# Fitting a two-helix minibinder to TrmB

The surface covered by this binder comprised two short helical stretches and the loop between them, on the sugar-specific transcriptional regulator TrmB. It offered exposed backbone, polar side chains and a tyrosine ring to a 66-residue minibinder with two helices.

Target sequence: MRKVDMAAVEADVWNCLNIGKEKAVSRSYISACTGCEDRTVREAIERLRKEKAILTCTDGKGYYIAPENEEGSRAAIEWVTGQNRRAESIRASCRGAQKLISRIQQMEMDT

Starting binder: QSFEEVEEEFKKFIKGIRILRRLLNELVKSGLLSEEEAREYNQKLNEIAMKAYDEFVRIQRERKKQ

In silico complex, binder last:
């Protein structure tokens, strides 16, 4: 059976997106538009985001291409700021397990 | 017209839209269309497709209530 061609999926997803938050599209629409499963669409968006400014509405329910202007730049800053907060929260949640690892390593050295 | 026939026609319509988008990409690659022009056409196609999708979802929900 043929495997999913992610490059083709990325192109299809990209073409389903509009410029501007007022023209944002839902992920369910993107799935319908491309004929791809939700998981595949999410992966394609993740890959596209490495080179493209694909933002979400403030309510988190739509995807759009940031316009190449001051409005788009401000929206991108807000989105990046939110992403950085999530990354820090994930990093912080590791601290308890790191303490356990350190305690066990110390116990092994003392024995 | 049965719901199954509506769903099939909707799927054919969306597939047609997808083919048109791919043709726009090829025109850009060949230099016959700019990326900006292609984006404008894609957005018009998306507006049409979004309206059709919204109507299809509405019909689907009405059928489930019956």
């Amino acid at each position: 059976m043929r495997k999913v061609d992610m490059a083709a999926v990325e192109a299809d997803v990209w073409n389903c997106l509009n410029i501007g938050k007022e023209k944002a599209v839902s992920r369910s629409y993107i799935s319908a538009c491309t004929g791809c499963e939700d998981r595949t669409v999410r992966e394609a968006i993740e890959r596209l985001r490495k080179e493209k400014a694909i933002l979400t509405c403030t309510d988190g329910k739509g995807y759009y291409i940031a316009p190449e202007n001051e409005e788009g730049s401000r929206a991108a800053i807000e989105w990046v700021t939110g992403q950085n907060r999530r990354a820090e929260s994930i990093r912080a949640s590791c601290r308890g397990a790191q303490k356990l690892i350190s305690r066990i390593q110390q116990m092994e050295m003392d024995t | 017209q049965s719901f199954e026939e509506v769903e099939e026609e909707f799927k054919k319509f969306i597939k047609g839209i997808r083919i048109l988008r791919r043709l726009l990409n090829e025109l850009v690659k060949s230099g016959l269309l700019s990326e900006e022009e292609a984006r404008e056409y894609n957005q018009k196609l998306n507006e049409i497709a979004m309206k059709a999708y919204d109507e299809f979802v509405r019909i689907q929900r009405e059928r489930k209530k019956q």

Every structure and binding outcome here was predicted by computation rather than measured. Each trial altered the working design, the best so far, and was compared with it.

## 1. Y53H

We began on the binder's second helix, where Y53 hydrogen-bonded to target S28 and rested against Y29 and A32. Substituting histidine left computed binding about level, so tyrosine stayed. The smaller ring still touched S28 and Y29, suggesting that the hydrogen bond was dispensable.

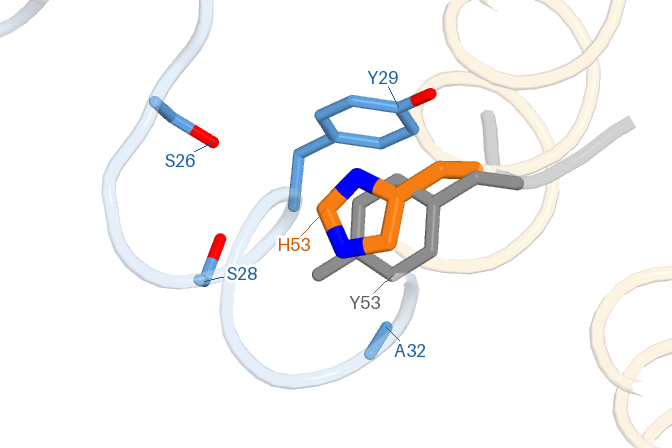
Y53H near target S28, Y29 and A32, with the old side chain gray, the new one orange and target residues blue. Dashes in these pictures mark polar contacts in a single prediction; the description keeps to bonds found in a majority of the models.

## 2. R39V

Binder R39, also on the second helix, hydrogen-bonded to the target backbone at W14 and L17 and lay against I19. Replacing it with valine was expected to hurt. Valine only grazed I19, and probably suffered from lacking arginine's reach and hydrogen-bond donors.

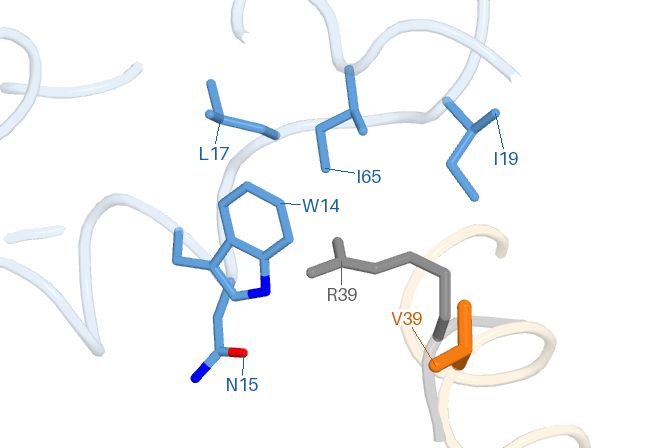
R39V beside target W14, L17 and I19.

## 3. R18L, N25T and N46V

On the first helix, R18 touched target D12 and bonded to the backbone of C33 and T34, while N25 brushed target N15. Across on the second, N46 bonded to target N18 and the backbone of N15 and C16. The triple substitution came out far behind in the prediction, with no reliable placement of the binder. Removing two sets of hydrogen bonds was a plausible cause, though no single substitution could be blamed.

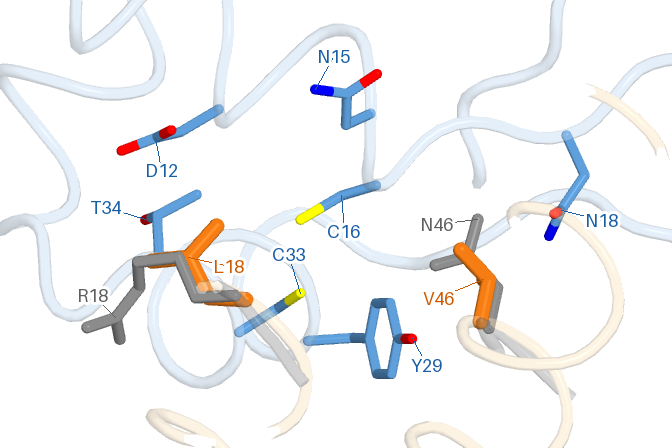
R18L and N46V among target N15, C16, N18, C33 and T34.

## 4. I14M

Binder I14, on the first helix, touched only target C33. With methionine there, computed binding went up, and I14M entered the working design. The longer, flexible side chain reached both A32 and C33, and binder F10 now met A32 too. Fuller coverage of this nonpolar patch probably outweighed a lost salt bridge between binder E47 and target K23.

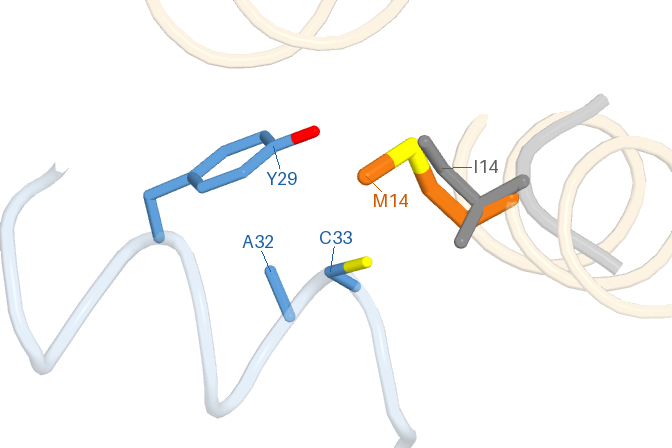
I14M next to target A32 and C33.

## 5. Y53M

Back at position 53, tyrosine lay against target S28, Y29 and A32, hydrogen-bonding to S28. The methionine version scored below the working design. It touched the same three residues without the hydrogen bond. Since histidine had been tolerated, the missing flat ring seemed the likelier explanation.

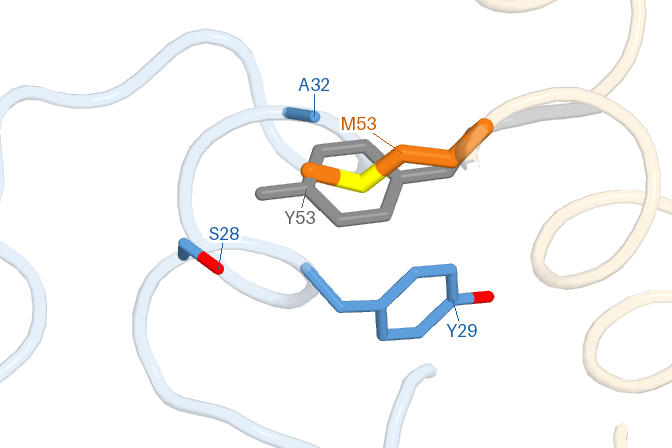
Y53M facing target S28, Y29 and A32.

## 6. F10I

Near the start of the first helix, F10 leaned on target A32. Changing it to isoleucine gave a design expected to be a weaker binder. Isoleucine made no lasting contact, apparently being too short to span the gap.

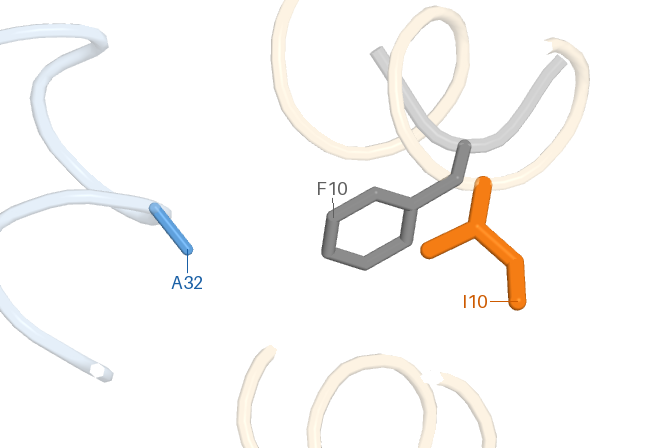
F10I opposite target A32.

## 7. M14W

Binder M14 covered target A32 and C33. When tryptophan took its place, computed binding went down. The large ring added contact with target Y29, but binder F10 lost hold of A32, hinting that the extra bulk crowded its neighbor.

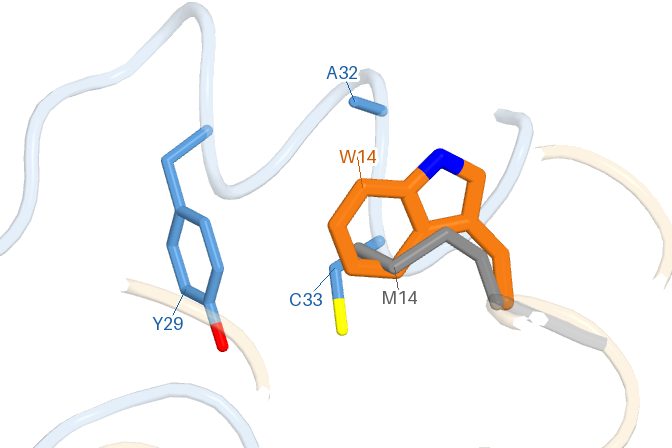
M14W alongside target Y29, A32 and C33.

## 8. R21K

From the first helix, R21 touched target N15 and C16 and hydrogen-bonded to Y29. The lysine version came out far ahead in the prediction and became the working design. Lysine kept only the N15 contact, so the contacts did not explain the gain. Perhaps a slimmer side chain fitted more easily than arginine's broad tip.

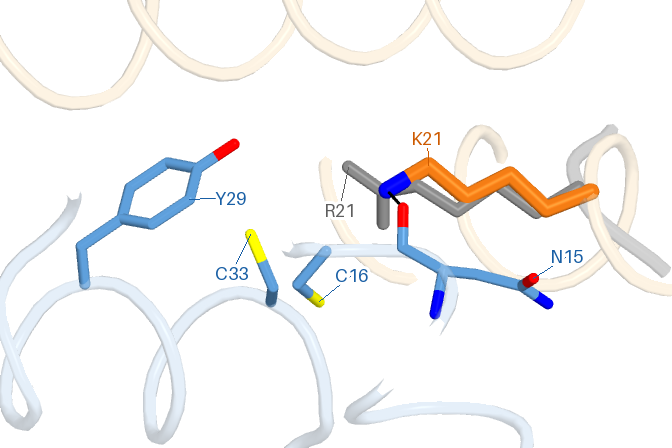
R21K near target N15, C16 and Y29.

## 9. N42L, M50L and Y53F

These three positions lined the second helix. N42 bonded to the backbone of target N15, M50 touched target V25 and Y29, and Y53 covered S28, Y29 and A32. Together the substitutions were expected to help, and all were carried forward.

L42 settled against target N15, L50 kept Y29, and F53 retained all three partners. Binder N25 and R39 gained hydrogen bonds to target N15 and to the W14 and L17 backbone, respectively. Better nonpolar packing may have contributed, but the credit belonged to the set.

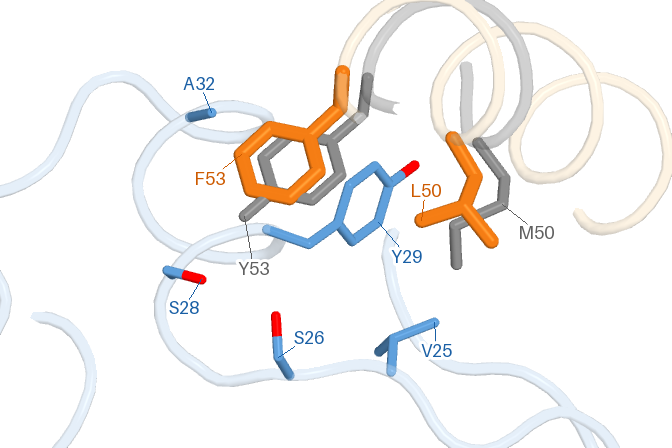
Y53F and M50L around target V25, S28, Y29 and A32.

## 10. Q43N, L50R and F53L

Binder Q43 touched target N18 and bonded to the I19 backbone, L50 met Y29, and F53 covered S28, Y29 and A32. This combination scored below the working design. The shorter N43 lost steady contact, R50 hardly met Y29, and L53 let go of S28. Any of these losses could have mattered.

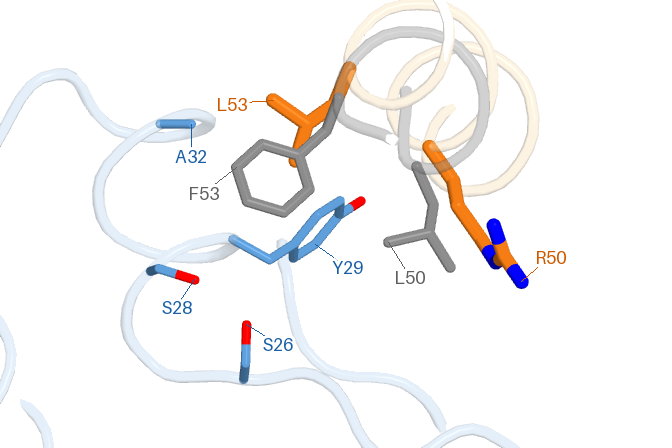
F53L and L50R by target S28, Y29 and A32.

## 11. F10Y, A49L and L50F

Binder F10 rested on target A32, while A49 and L50 both met Y29. Enlarging all three sent computed binding down. Y10 only skimmed A32, and although L49 and F50 still touched Y29, binder N46 lost its hydrogen bond to it. Crowding around that ring was one possible reason.

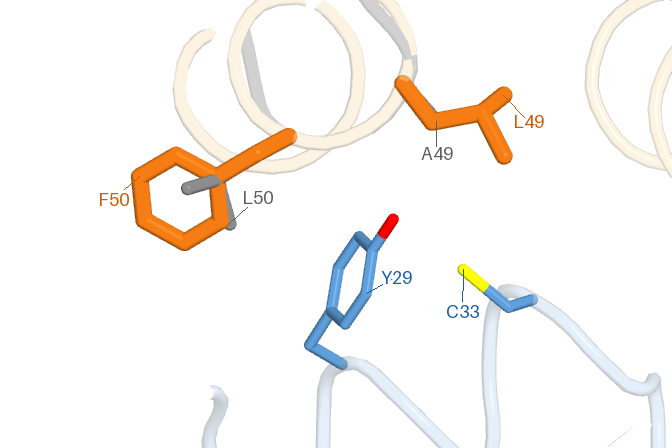
A49L and L50F beside target Y29 and C33.

## 12. N25V, L50Q and K64R

Binder N25 hydrogen-bonded to target N15, L50 touched Y29, and K64 had no regular partner. These substitutions made little difference to the prediction and were not kept. V25 scarcely reached N15 and R64 stayed free. Q50 maintained the Y29 contact, suggesting that this position could accept a neutral polar side chain.

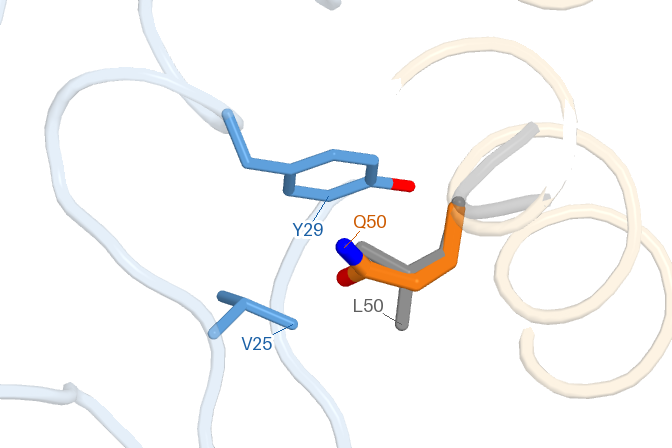
L50Q near target V25 and Y29.

## 13. R18T

Binder R18 lay against target D12 and T34 and bonded to the backbone of C33 and T34. Threonine scored about level, so arginine remained. The small side chain kept a hydrogen bond to the C33 backbone, while binder M14 and L50 gained contacts with target Y29 and V25. Those may have compensated for the shorter reach.

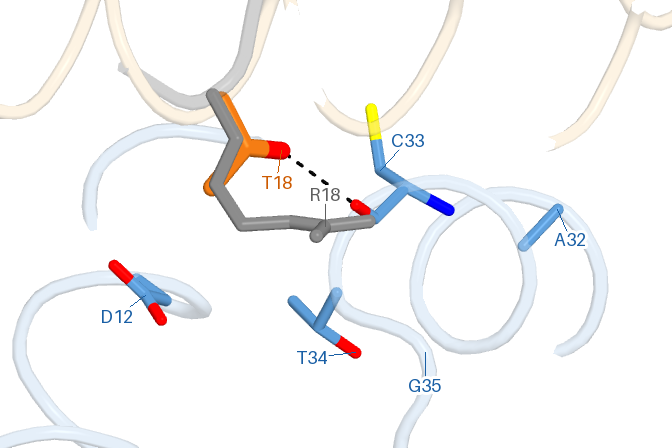
R18T near target D12, C33 and T34.

## 14. K21M, N25V and V57M

Binder K21 touched target N15, N25 hydrogen-bonded to it, and V57 made no consistent contact. Computed binding hardly moved, and the working design stood. M21 reached both N15 and C33, V25 gave up the hydrogen bond, and M57 found no partner. A positive charge at position 21 therefore seemed optional, at least in this combination.

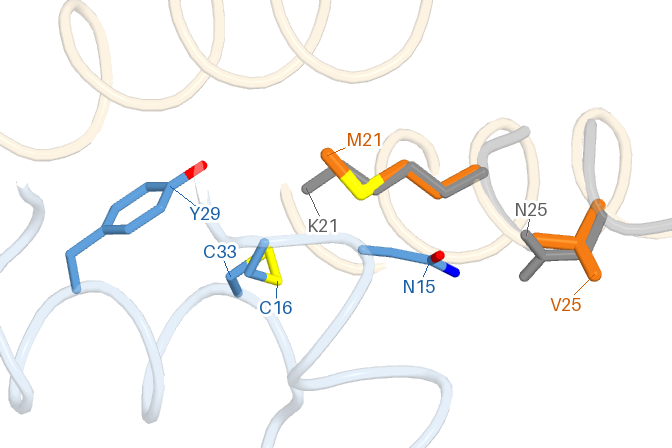
K21M and N25V around target N15 and C33.

## 15. K21L

Here K21, resting on target N15, was changed to leucine. This design came out behind in the prediction. Leucine still touched N15, but binder R18 lost contact with target D12. Considering arginine, lysine and methionine too, the site appeared to prefer a slender, unbranched side chain.

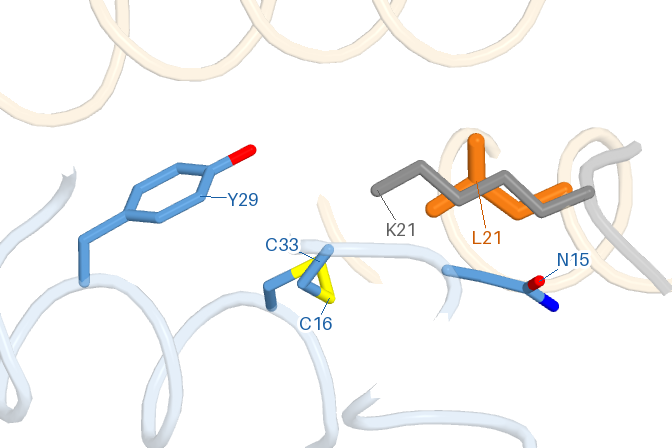
K21L beside target N15 and C16.

## 16. N25V

This trial isolated the valine substitution at binder N25, which hydrogen-bonded to target N15. It was expected neither to help nor to hurt, and asparagine was retained. Valine made only glancing contact, so that hydrogen bond probably contributed little.

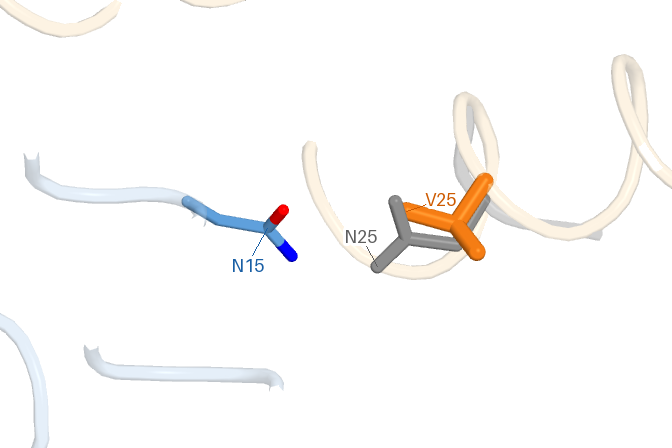
N25V opposite target N15.

## 17. N46Y

Binder N46 hydrogen-bonded to the target backbone at N15 and C16, and also to N18 and Y29. With tyrosine in its place, the design was expected to be a far weaker binder. No dependable bound arrangement emerged. A bulky ring probably could not fit there or reproduce the small amide's bonds, consistent with the earlier trial containing N46V.

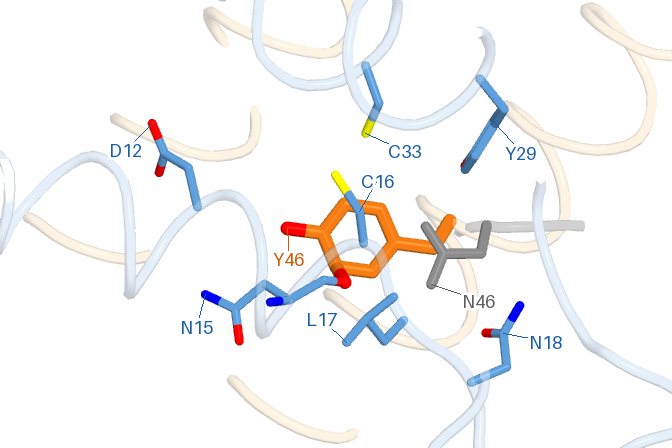
N46Y among target N15, C16, N18 and Y29.

## 18. K21M, K29R and L50Q

Binder K21 touched target N15, binder K29 had no stable contact, and L50 lay against target Y29. The combination scored about even with the working design and was not adopted. M21 again reached N15 and C33, Q50 held Y29, and binder R29 remained unengaged, suggesting some latitude at these positions.

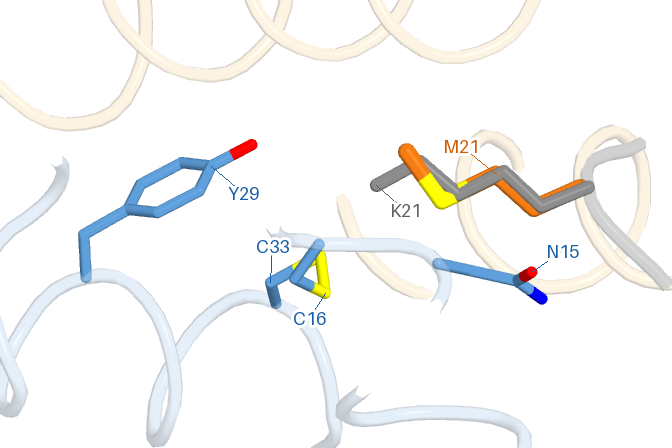
K21M next to target N15 and C33.

## What the predictions favored

The best design came from trial 9 and carried I14M, R21K, N42L, M50L and Y53F. It scored far above the starting binder, with a confidently predicted interface.

Final binder: QSFEEVEEEFKKFMKGIRILKRLLNELVKSGLLSEEEAREYLQKLNEIALKAFDEFVRIQRERKKQ

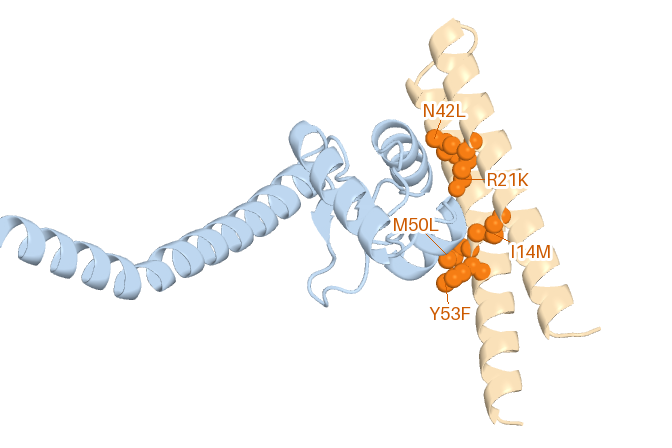
The final complex, with the target pale blue, the binder pale orange and the side chains that differ from the start as orange spheres.

Along the target's W14 to I19 stretch, the predictions favored hydrogen bonds to the backbone, supplied by a compact asparagine at binder position 46 and a long arginine at 39. Q43 and L42 accompanied them, though neither was tested alone. Facing target N15, binder position 21 did best with slender lysine, and methionine was tolerated in combinations.

Around target Y29, A32 and C33, the predictions favored fitted nonpolar packing: phenylalanine at binder position 10, methionine at 14 and an aromatic ring at 53, with alanine at 49 and leucine or glutamine at 50. Positions 18 and 25 were more forgiving, accepting threonine and valine, respectively.

The predictions argued against short, branched side chains at 10 and 39, tryptophan at 14, arginine or leucine at 21, methionine at 53 and, most strongly, a bulky ring in place of N46.